# Binder variants against a response regulator receiver domain

The target was a response regulator receiver domain-containing protein from Algoriphagus.

Target sequence: MRFQFYKIISAKSKFIWLVNSVWFYALATIFGSIVTPQRMKRILIIEDDLLISSLVQFRLKKDGYETLLAQDGNAGIDAINTEYLDMIITDVMIPYKNGIEIIHHARNTKPEIPIIVLSSLGEEEKIVLEAFNLGVSDFIPKPFNPNELAIRVKRIFKS

Starting minibinder sequence: SIAAYKRQLAQIIADYKRDRPEQKRRKRARGESTADDAPEEDEEIRSISNTMYPLLELQMEVKRAVGGTPEGQALLAEILAVTQAIVAANSN

Computed backbone of the complex, before any changes:
């Protein structure tokens, strides 16, 4: 029985080189394919005023967010129940279900979701305190600058 | 007054038309220099947002002061139509 150590060593070296080359190309292909895509954030806007909702949707879409619009409290509740959402922006004064009822529902269904409240001057102190106690992320008084809203949304997503 | 609010709306429209991104692109294409070298896309978003805030302020004031009148409601409809037209013109 003769061992041909030279052939064994030479073949092993070529095999290792070939495997490393194929592995290197395979890894580059797999890692290029597995790069985690940036998921678009989805923001529910609960607002019955078409001017406000149009401005908010337009400004947030420019930052690359997907927006969903609910023009009353019942549509808002339905969206909270059925949609994957990253944030809720709600007015307090909306038809059928007020914003506090929506915040209560969201805390039962999506307890950690960020909520921004669009508030009007003269809102009752107890309504503001209740929303704050439910852990809303921000209060934005109307009229508001859409650029400032966009900055606050971005800040909440980074925290 | 309704007439004062209509003048405010007309001024907002005039300011938008003067500063709109399409006009700035046309001026740049003709070789005209602008003082701002901000990226074209960021300048467009800033200009549109600067129009949006006065529209929102005007709408809220018209609602508060004359929203209960037919003339006030007609003006609110006009403000909304202007807003939607600007949004449509600047959406993809």
């Amino acid at each position: 029985m003769r061992f041909q150590f030279y052939k064994i060593i030479s073949a092993k070296s070529k095999f290792i080189w070939l495997v490393n080359s194929v592995w290197f190309y395979a890894l580059a292909t797999i890692f290029g394919s597995i790069v985690t895509p940036q998921r678009m954030k989805r923001i529910l806007i609960i607002e019955d005023d078409l001017l406000i909702s149009s401005l908010v949707q337009f400004r947030l879409k420019k930052d690359g967010y997907e927006t969903l619009l609910a023009q009353d409290g019942n549509a808002g509740i339905d969206a909270i129940n059925t949609e994957y959402l990253d944030m809720i922006i709600t007015d307090v004064m909306i038809p059928y279900k007020n914003g506090i009822e929506i915040i209560h529902h969201a805390r039962n269904t999506k307890p950690e979701i960020p909520i921004i409240v669009l508030s009007s001057l003269g809102e009752e102190e107890k309504i503001v305190l209740e929303a704050f106690n439910l852990g809303v992320s921000d209060f934005i008084p109307k009229p508001f600058n859409p650029n400032e809203l966009a900055i606050r949304v971005k800040r909440i997503f980074k925290s | 007054s309704i007439a004062a609010y209509k003048r405010q709306l007309a001024q907002i429209i005039a300011d938008y038309k003067r500063d709109r991104p399409e006009q700035k692109r046309r001026k740049r294409a003709r070789g005209e220099s602008t003082a701002d070298d901000a990226p074209e896309e960021d300048e467009e978003i800033r200009s549109i947002s600067n129009t949006m805030y006065p529209l929102l302020e005007l709408q809220m004031e018209v609602k508060r002061a004359v929203g209960g009148t037919p003339e006030g409601q007609a003006l609110l409809a006009e403000i909304l139509a202007v807003t939607q037209a600007i949004v449509a013109a600047n959406s993809n």

All structures and outcomes described here were computed, and none reflects a measured affinity.

## Contacts along binder helices 2 and 3

Round 1 introduced Met60Ile into helix 2 of the starting binder, the first template, where methionine lay against target Lys142 and Pro143. By the model, the variant was far less likely to bind. Isoleucine reached the same residues, so the contacts did not explain the drop, although its β-branched shape may have fitted poorly.

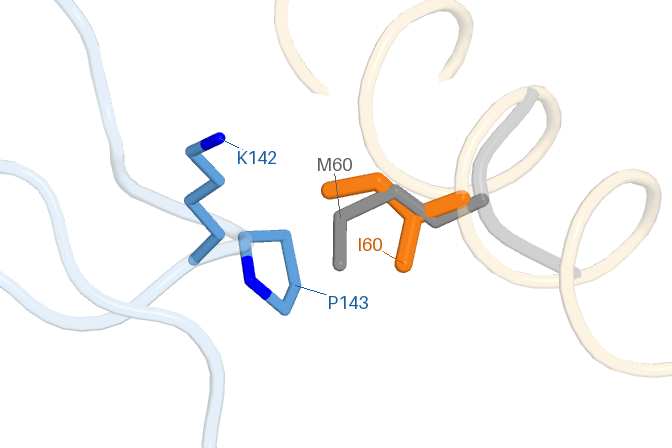
Met60Ile beside target Lys142 and Pro143, with the old side chain gray, the new one orange and target residues blue. Dashes in these pictures mark polar contacts in a single prediction; the description keeps to bonds found in a majority of the models.

Round 2 combined Met52Asp, Lys63Asn and Asn90Met. Binder Met52 had touched target Leu55, Phe58 and Pro146, Lys63 had formed a salt bridge with target Asp49, and Asn90 had met target Phe58 and Lys62. Predicted binding became far less likely, and no reliable pose emerged. A charge in a hydrophobic patch and a lost salt bridge were both plausible causes.

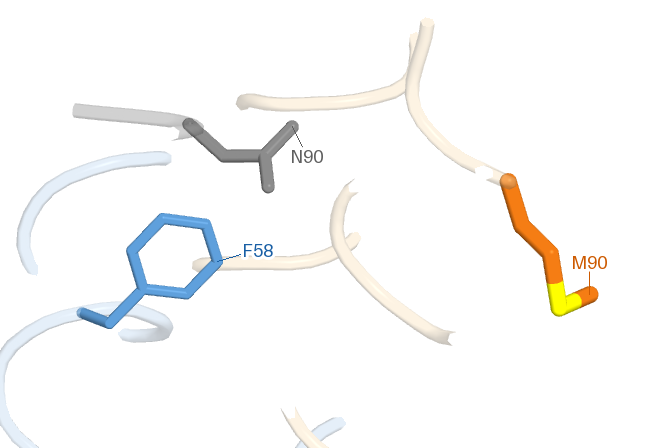
Asn90Met near target Phe58, superimposed on the template's pose.

In round 3, Thr83Ile altered a helix 3 residue resting on target Leu51 and Leu55. The model rated this variant much less likely to bind and could not place it with confidence. Despite the hydrophobic surroundings, there may have been no room for a larger side chain.

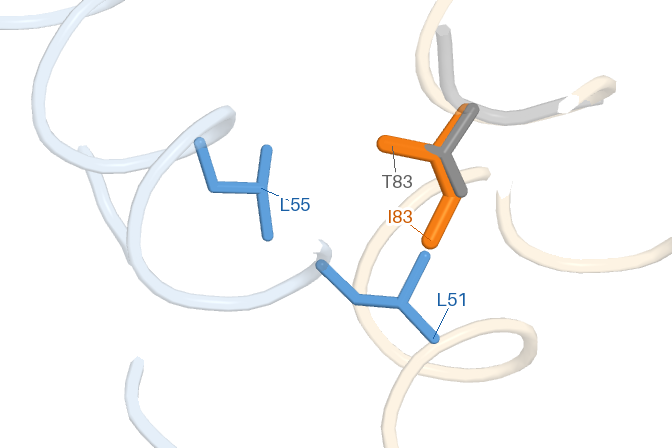
Thr83Ile with target Leu51 and Leu55.

Round 4 tested Glu57Ala in helix 2, where glutamate leaned on target Pro143. The variant was more likely to bind, by the model, and became the template. Alanine kept the contact, perhaps benefiting from its helix preference and from removing a charge beside the nonpolar ring.

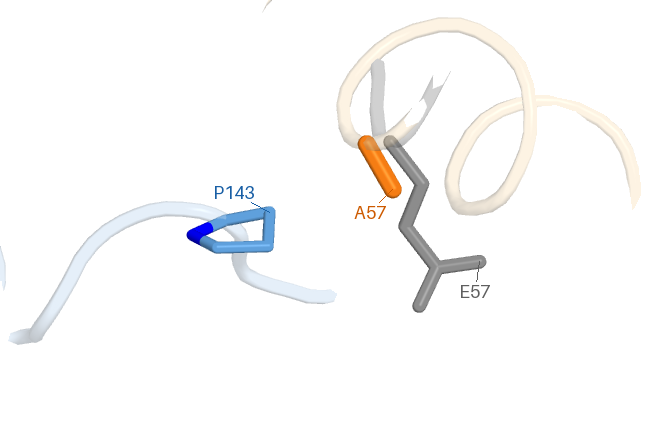
Glu57Ala next to target Pro143.

## The middle of binder helix 2

Round 5 brought together Leu55Ala, Ala57Gly and Gln59Met. Binder Leu55 had grazed target Leu51, Ala57 had touched target Pro143, and Gln59 had hydrogen-bonded to target Asp49 while contacting Leu51. The modelled likelihood of binding fell sharply, leaving the pose uncertain. Glycine may have loosened the helix, and methionine could not replace the hydrogen bond, but these effects were not separated.

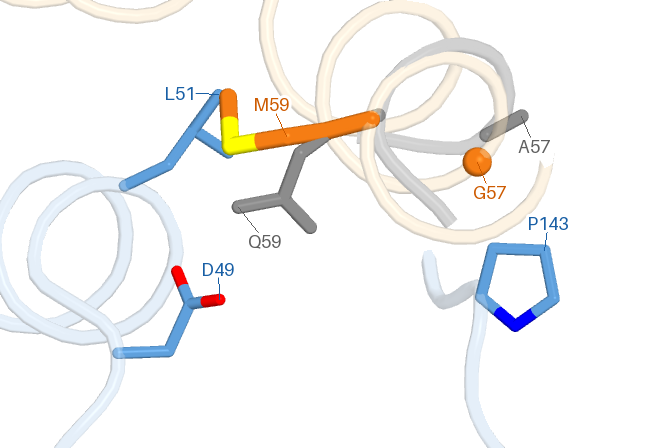
Gln59Met and Ala57Gly on the template's pose, with target Asp49, Leu51 and Pro143.

Leu56Asp, in round 6, replaced a leucine nestled among target Leu51, Ile52, Pro143 and Phe144. Binding was computed to be far less likely. No dependable arrangement was found, probably because burying a carboxylate among nonpolar groups strips it of water without compensation.

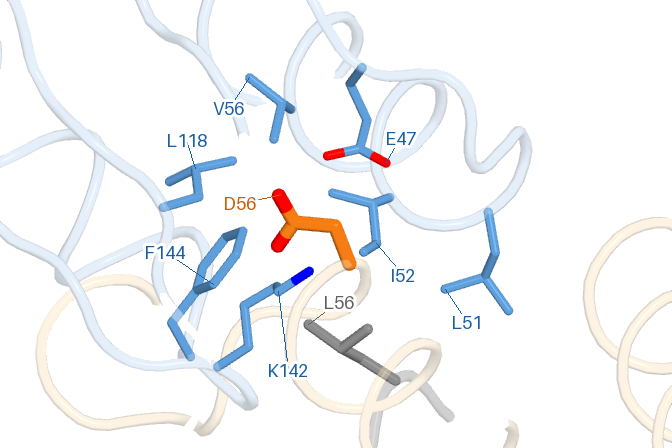
Leu56Asp overlaid on the template's pose, near target Leu51, Ile52 and Phe144.

Round 7 made Tyr53Leu, Gln59Lys and Lys63Ile. The tyrosine had lain across target Pro143, Phe144 and Asn145, while the other two residues had engaged target Asp49. The model judged the variant much less likely to bind and gave no trustworthy pose. Losing the aromatic ring, the original partners of Asp49, or both could have been responsible.

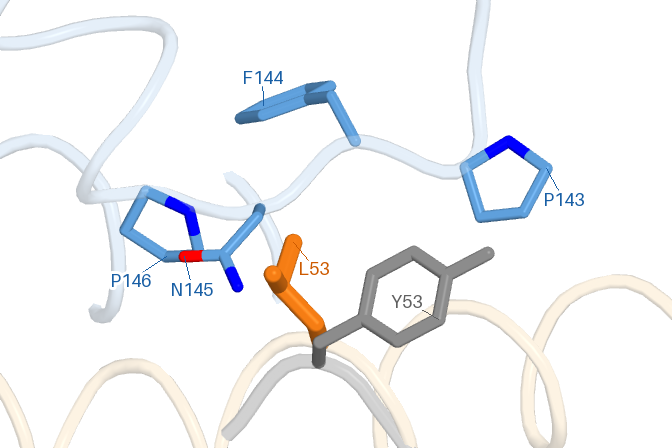
Tyr53Leu in the template's pose, alongside target Pro143 through Pro146.

In round 8, Met52Leu changed the side chain facing target Leu55, Phe58 and Pro146. This variant was predicted more likely to bind and was adopted as the template. Leucine kept the first two contacts but not Pro146, while target Leu55 gained contact with binder Leu56 and lost it with binder Thr83. The less flexible leucine may have settled more readily into this patch.

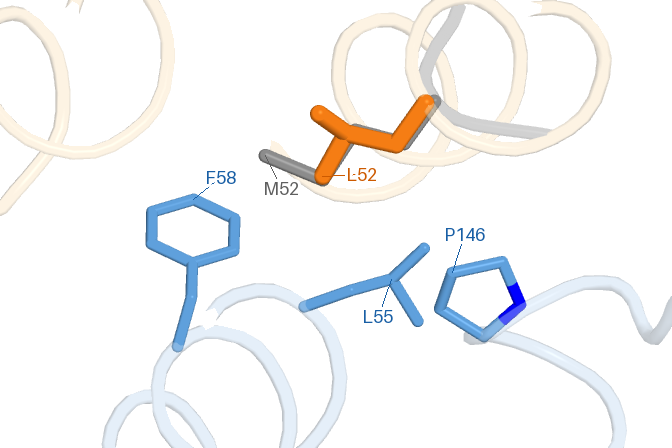
Met52Leu among target Leu55, Phe58 and Pro146.

Round 9 examined Leu56Met, at a position now surrounded by target Leu51, Ile52, Leu55, Pro143 and Phe144. The computed likelihood of binding hardly moved, and the template stayed. Methionine kept all these neighbors, and binder Thr83 regained target Leu55, suggesting that the site accepted another nonpolar residue of similar size.

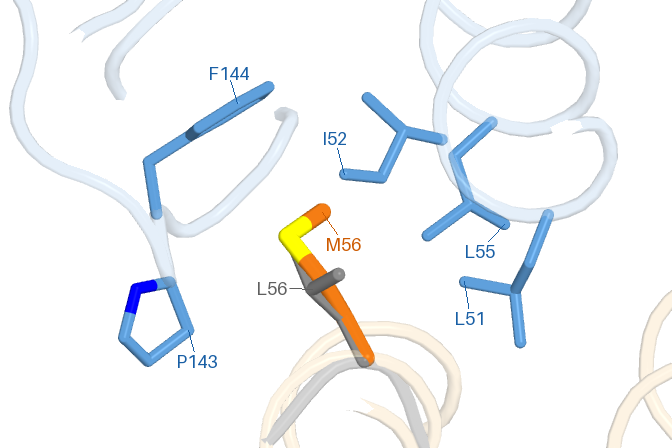
Leu56Met with target Leu51, Ile52, Leu55, Pro143 and Phe144.

## Around the target's loops

Round 10 applied Tyr53Asn to the ring covering target Pro143, Phe144 and Asn145. By the model, binding was far less likely. Asparagine touched only target Asn145 and Pro146, and binder Asn50 lost its hydrogen bond to Asn145. A small polar group apparently could not replace the ring's broad surface.

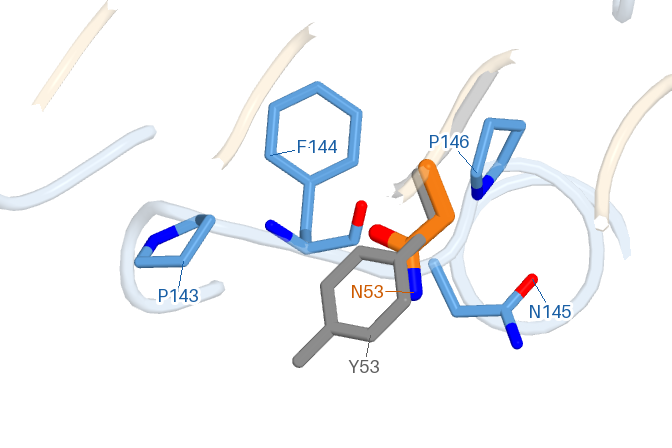
Tyr53Asn beside target Pro143 through Pro146.

Arg46Ser followed in round 11, at a helix 2 residue that rested on target Asn147 and shared a backbone hydrogen bond with it. The variant was about as likely to bind in the model and was not retained. Serine also hydrogen-bonded to Asn147, so the long, charged side chain seemed dispensable.

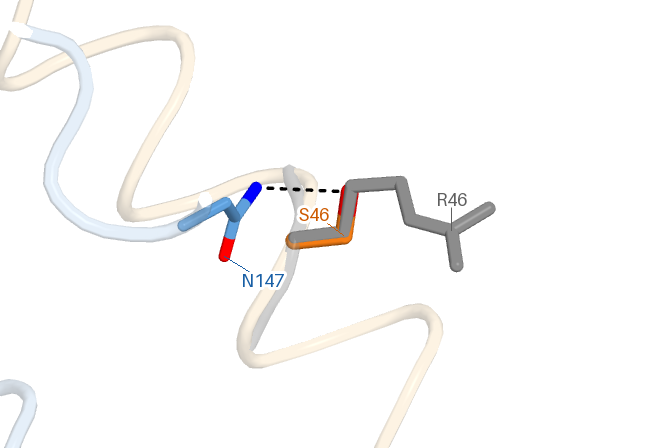
Arg46Ser with target Asn147.

In round 12, Gln59Arg replaced the glutamine that hydrogen-bonded to target Asp49 and touched target Leu51. The predicted chance of binding dropped steeply, and the binder's placement was unresolved. Although arginine can pair with aspartate, it may have been too long for this space.

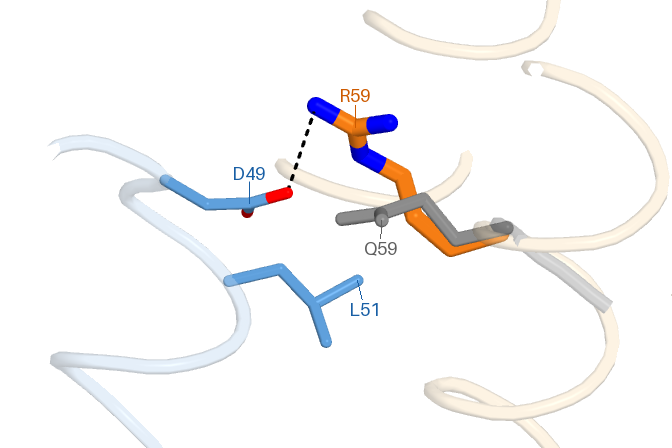
Gln59Arg near target Asp49 and Leu51.

Round 13 joined Ile48Val, Tyr53Phe and Leu56Arg. Binder Ile48 had touched target Phe58, Tyr53 had covered target Pro143 through Asn145, and Leu56 had sat between that loop and the target helix bearing Leu51. The combination was far less likely to bind, by the model, and lacked a credible pose. Burying arginine was a reasonable suspect, given Leu56Asp, although its effect was not isolated.

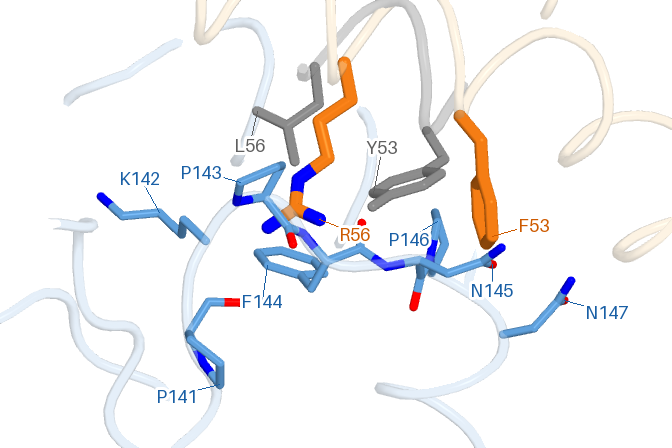
Leu56Arg and Tyr53Phe superimposed on the template's pose, with target Pro141 through Asn147.

## Binder helix 3 and the interface rim

Round 14 tested Asn90Glu, where asparagine touched target Phe58 and formed a backbone hydrogen bond with target Lys62. The model found binding about equally likely, so the template was kept. Both interactions persisted, presumably because neither required the side-chain amide, and binder Ser49 came to rest against target Asn147.

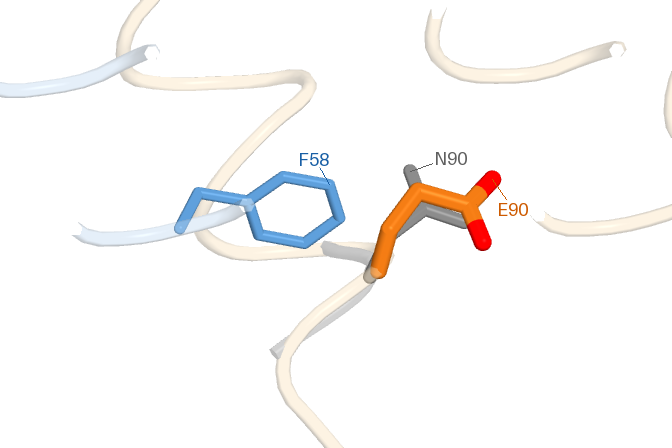
Asn90Glu against target Phe58.

Round 15 combined Arg46Glu, Ile48Val and Ala57Ser, at residues touching target Asn147, Phe58 and Pro143, respectively. Predicted binding was about as likely as before, and none was carried forward. The contacts survived, suggesting tolerance of charge reversal at binder position 46 and of modest size changes at the other two.

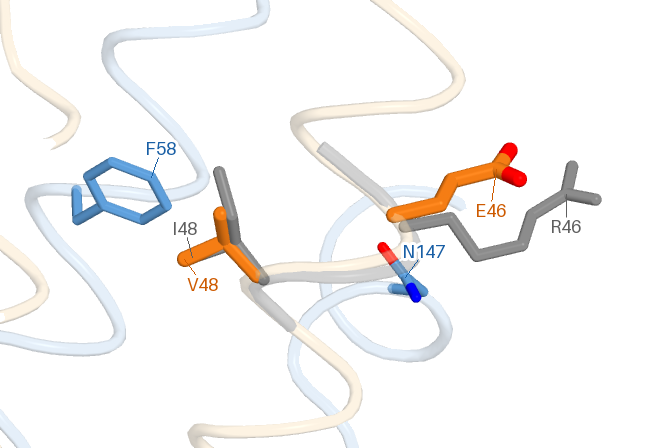
Arg46Glu and Ile48Val with target Asn147 and Phe58.

In round 16, Leu80Asp changed a helix 3 leucine lying on target Leu50 and Leu51. This made binding much less likely in the model. Aspartate only brushed Leu50, which binder Gln84 now contacted, and hydrogen bonds from binder Ser49 and Asn50 to target Asn147 and Asn145, respectively, disappeared. Losing a hydrophobic anchor may have shifted the wider interface.

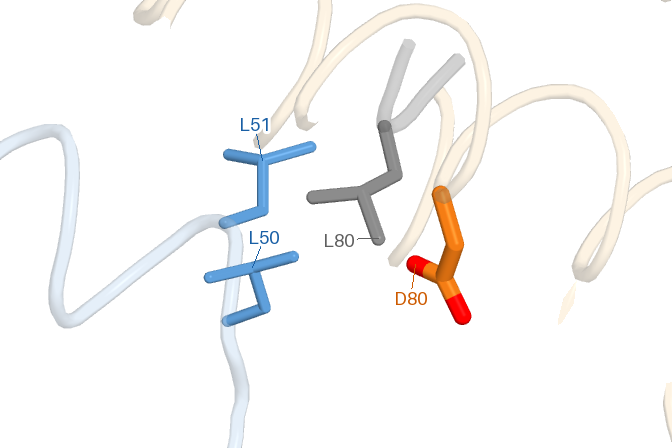
Leu80Asp beside target Leu50 and Leu51.

Round 17 introduced Arg46Gln at the arginine adjoining target Asn147. The modelled likelihood of binding was essentially unchanged, and the template stood. Glutamine preserved the packing and the backbone hydrogen bond, again implying that side-chain identity mattered little here.

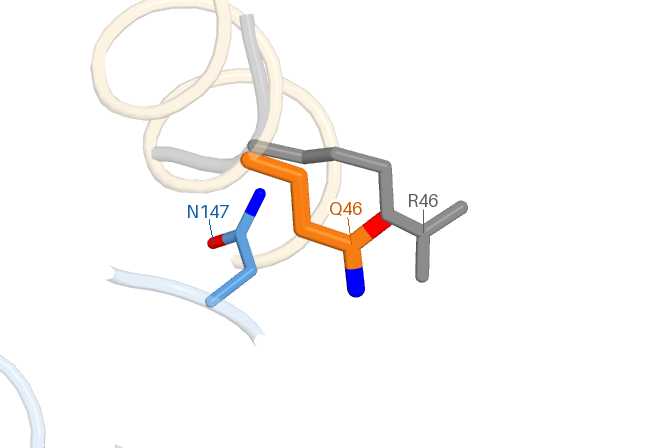
Arg46Gln next to target Asn147.

Round 18 made Pro21Ala in binder helix 1, with Glu40Leu and Glu41Asp in a loop; none of the original residues touched the target consistently. By the model, the variant was more likely to bind, and it became the template. Leu40 skimmed target Lys62, while Ala21 and Asp41 made no stable contact. Binder Asn92 gained a backbone hydrogen bond with target Lys62, and binder Ser49 lost its contact with target Pro146 and its hydrogen bond to target Asn147. Removing a helical proline may have steadied the fold, but no single mutation could be credited.

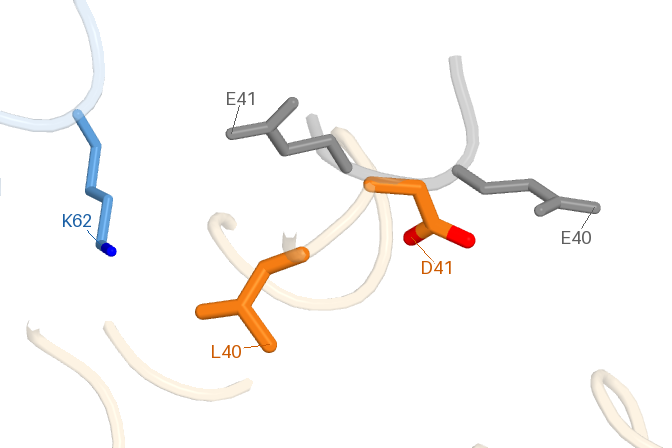
Glu40Leu and Glu41Asp with target Lys62, the earlier binder overlaid on the new pose.

## The whole interface

The best design carried Pro21Ala, Glu40Leu, Glu41Asp, Met52Leu and Glu57Ala. The model placed it confidently and rated it far more likely to bind than the starting binder.

Its sequence: SIAAYKRQLAQIIADYKRDRAEQKRRKRARGESTADDAPLDDEEIRSISNTLYPLLALQMEVKRAVGGTPEGQALLAEILAVTQAIVAANSN

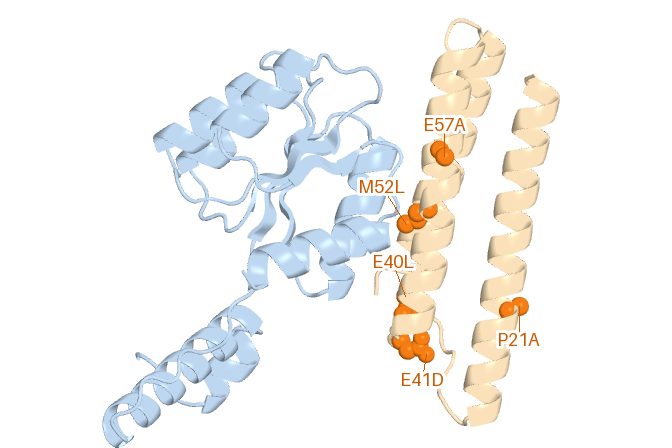
The final complex, with the target pale blue, the binder pale orange and side chains differing from the start as orange spheres.

The predictions favored nonpolar side chains of suitable size against the target's hydrophobic face. On the binder, this meant leucine or methionine at 56, leucine over methionine at 52, and leucine at 80 against target Leu50 and Leu51. Binder Tyr53 and Met60 covered the target loop around Pro143, where a small residue such as alanine was preferred to glutamate at binder position 57. Binder Gln59 and Lys63 supplied polar partners for target Asp49, although Lys63 was never varied alone.

Binder position 46 accepted varied polar residues, and position 90 accepted glutamate. The predictions disfavored aspartate at 56 or 80, a small polar replacement for the ring at 53, arginine at 59, and isoleucine at 60 or 83, suggesting that shape mattered even where charge or hydrophobicity appeared to suit the target.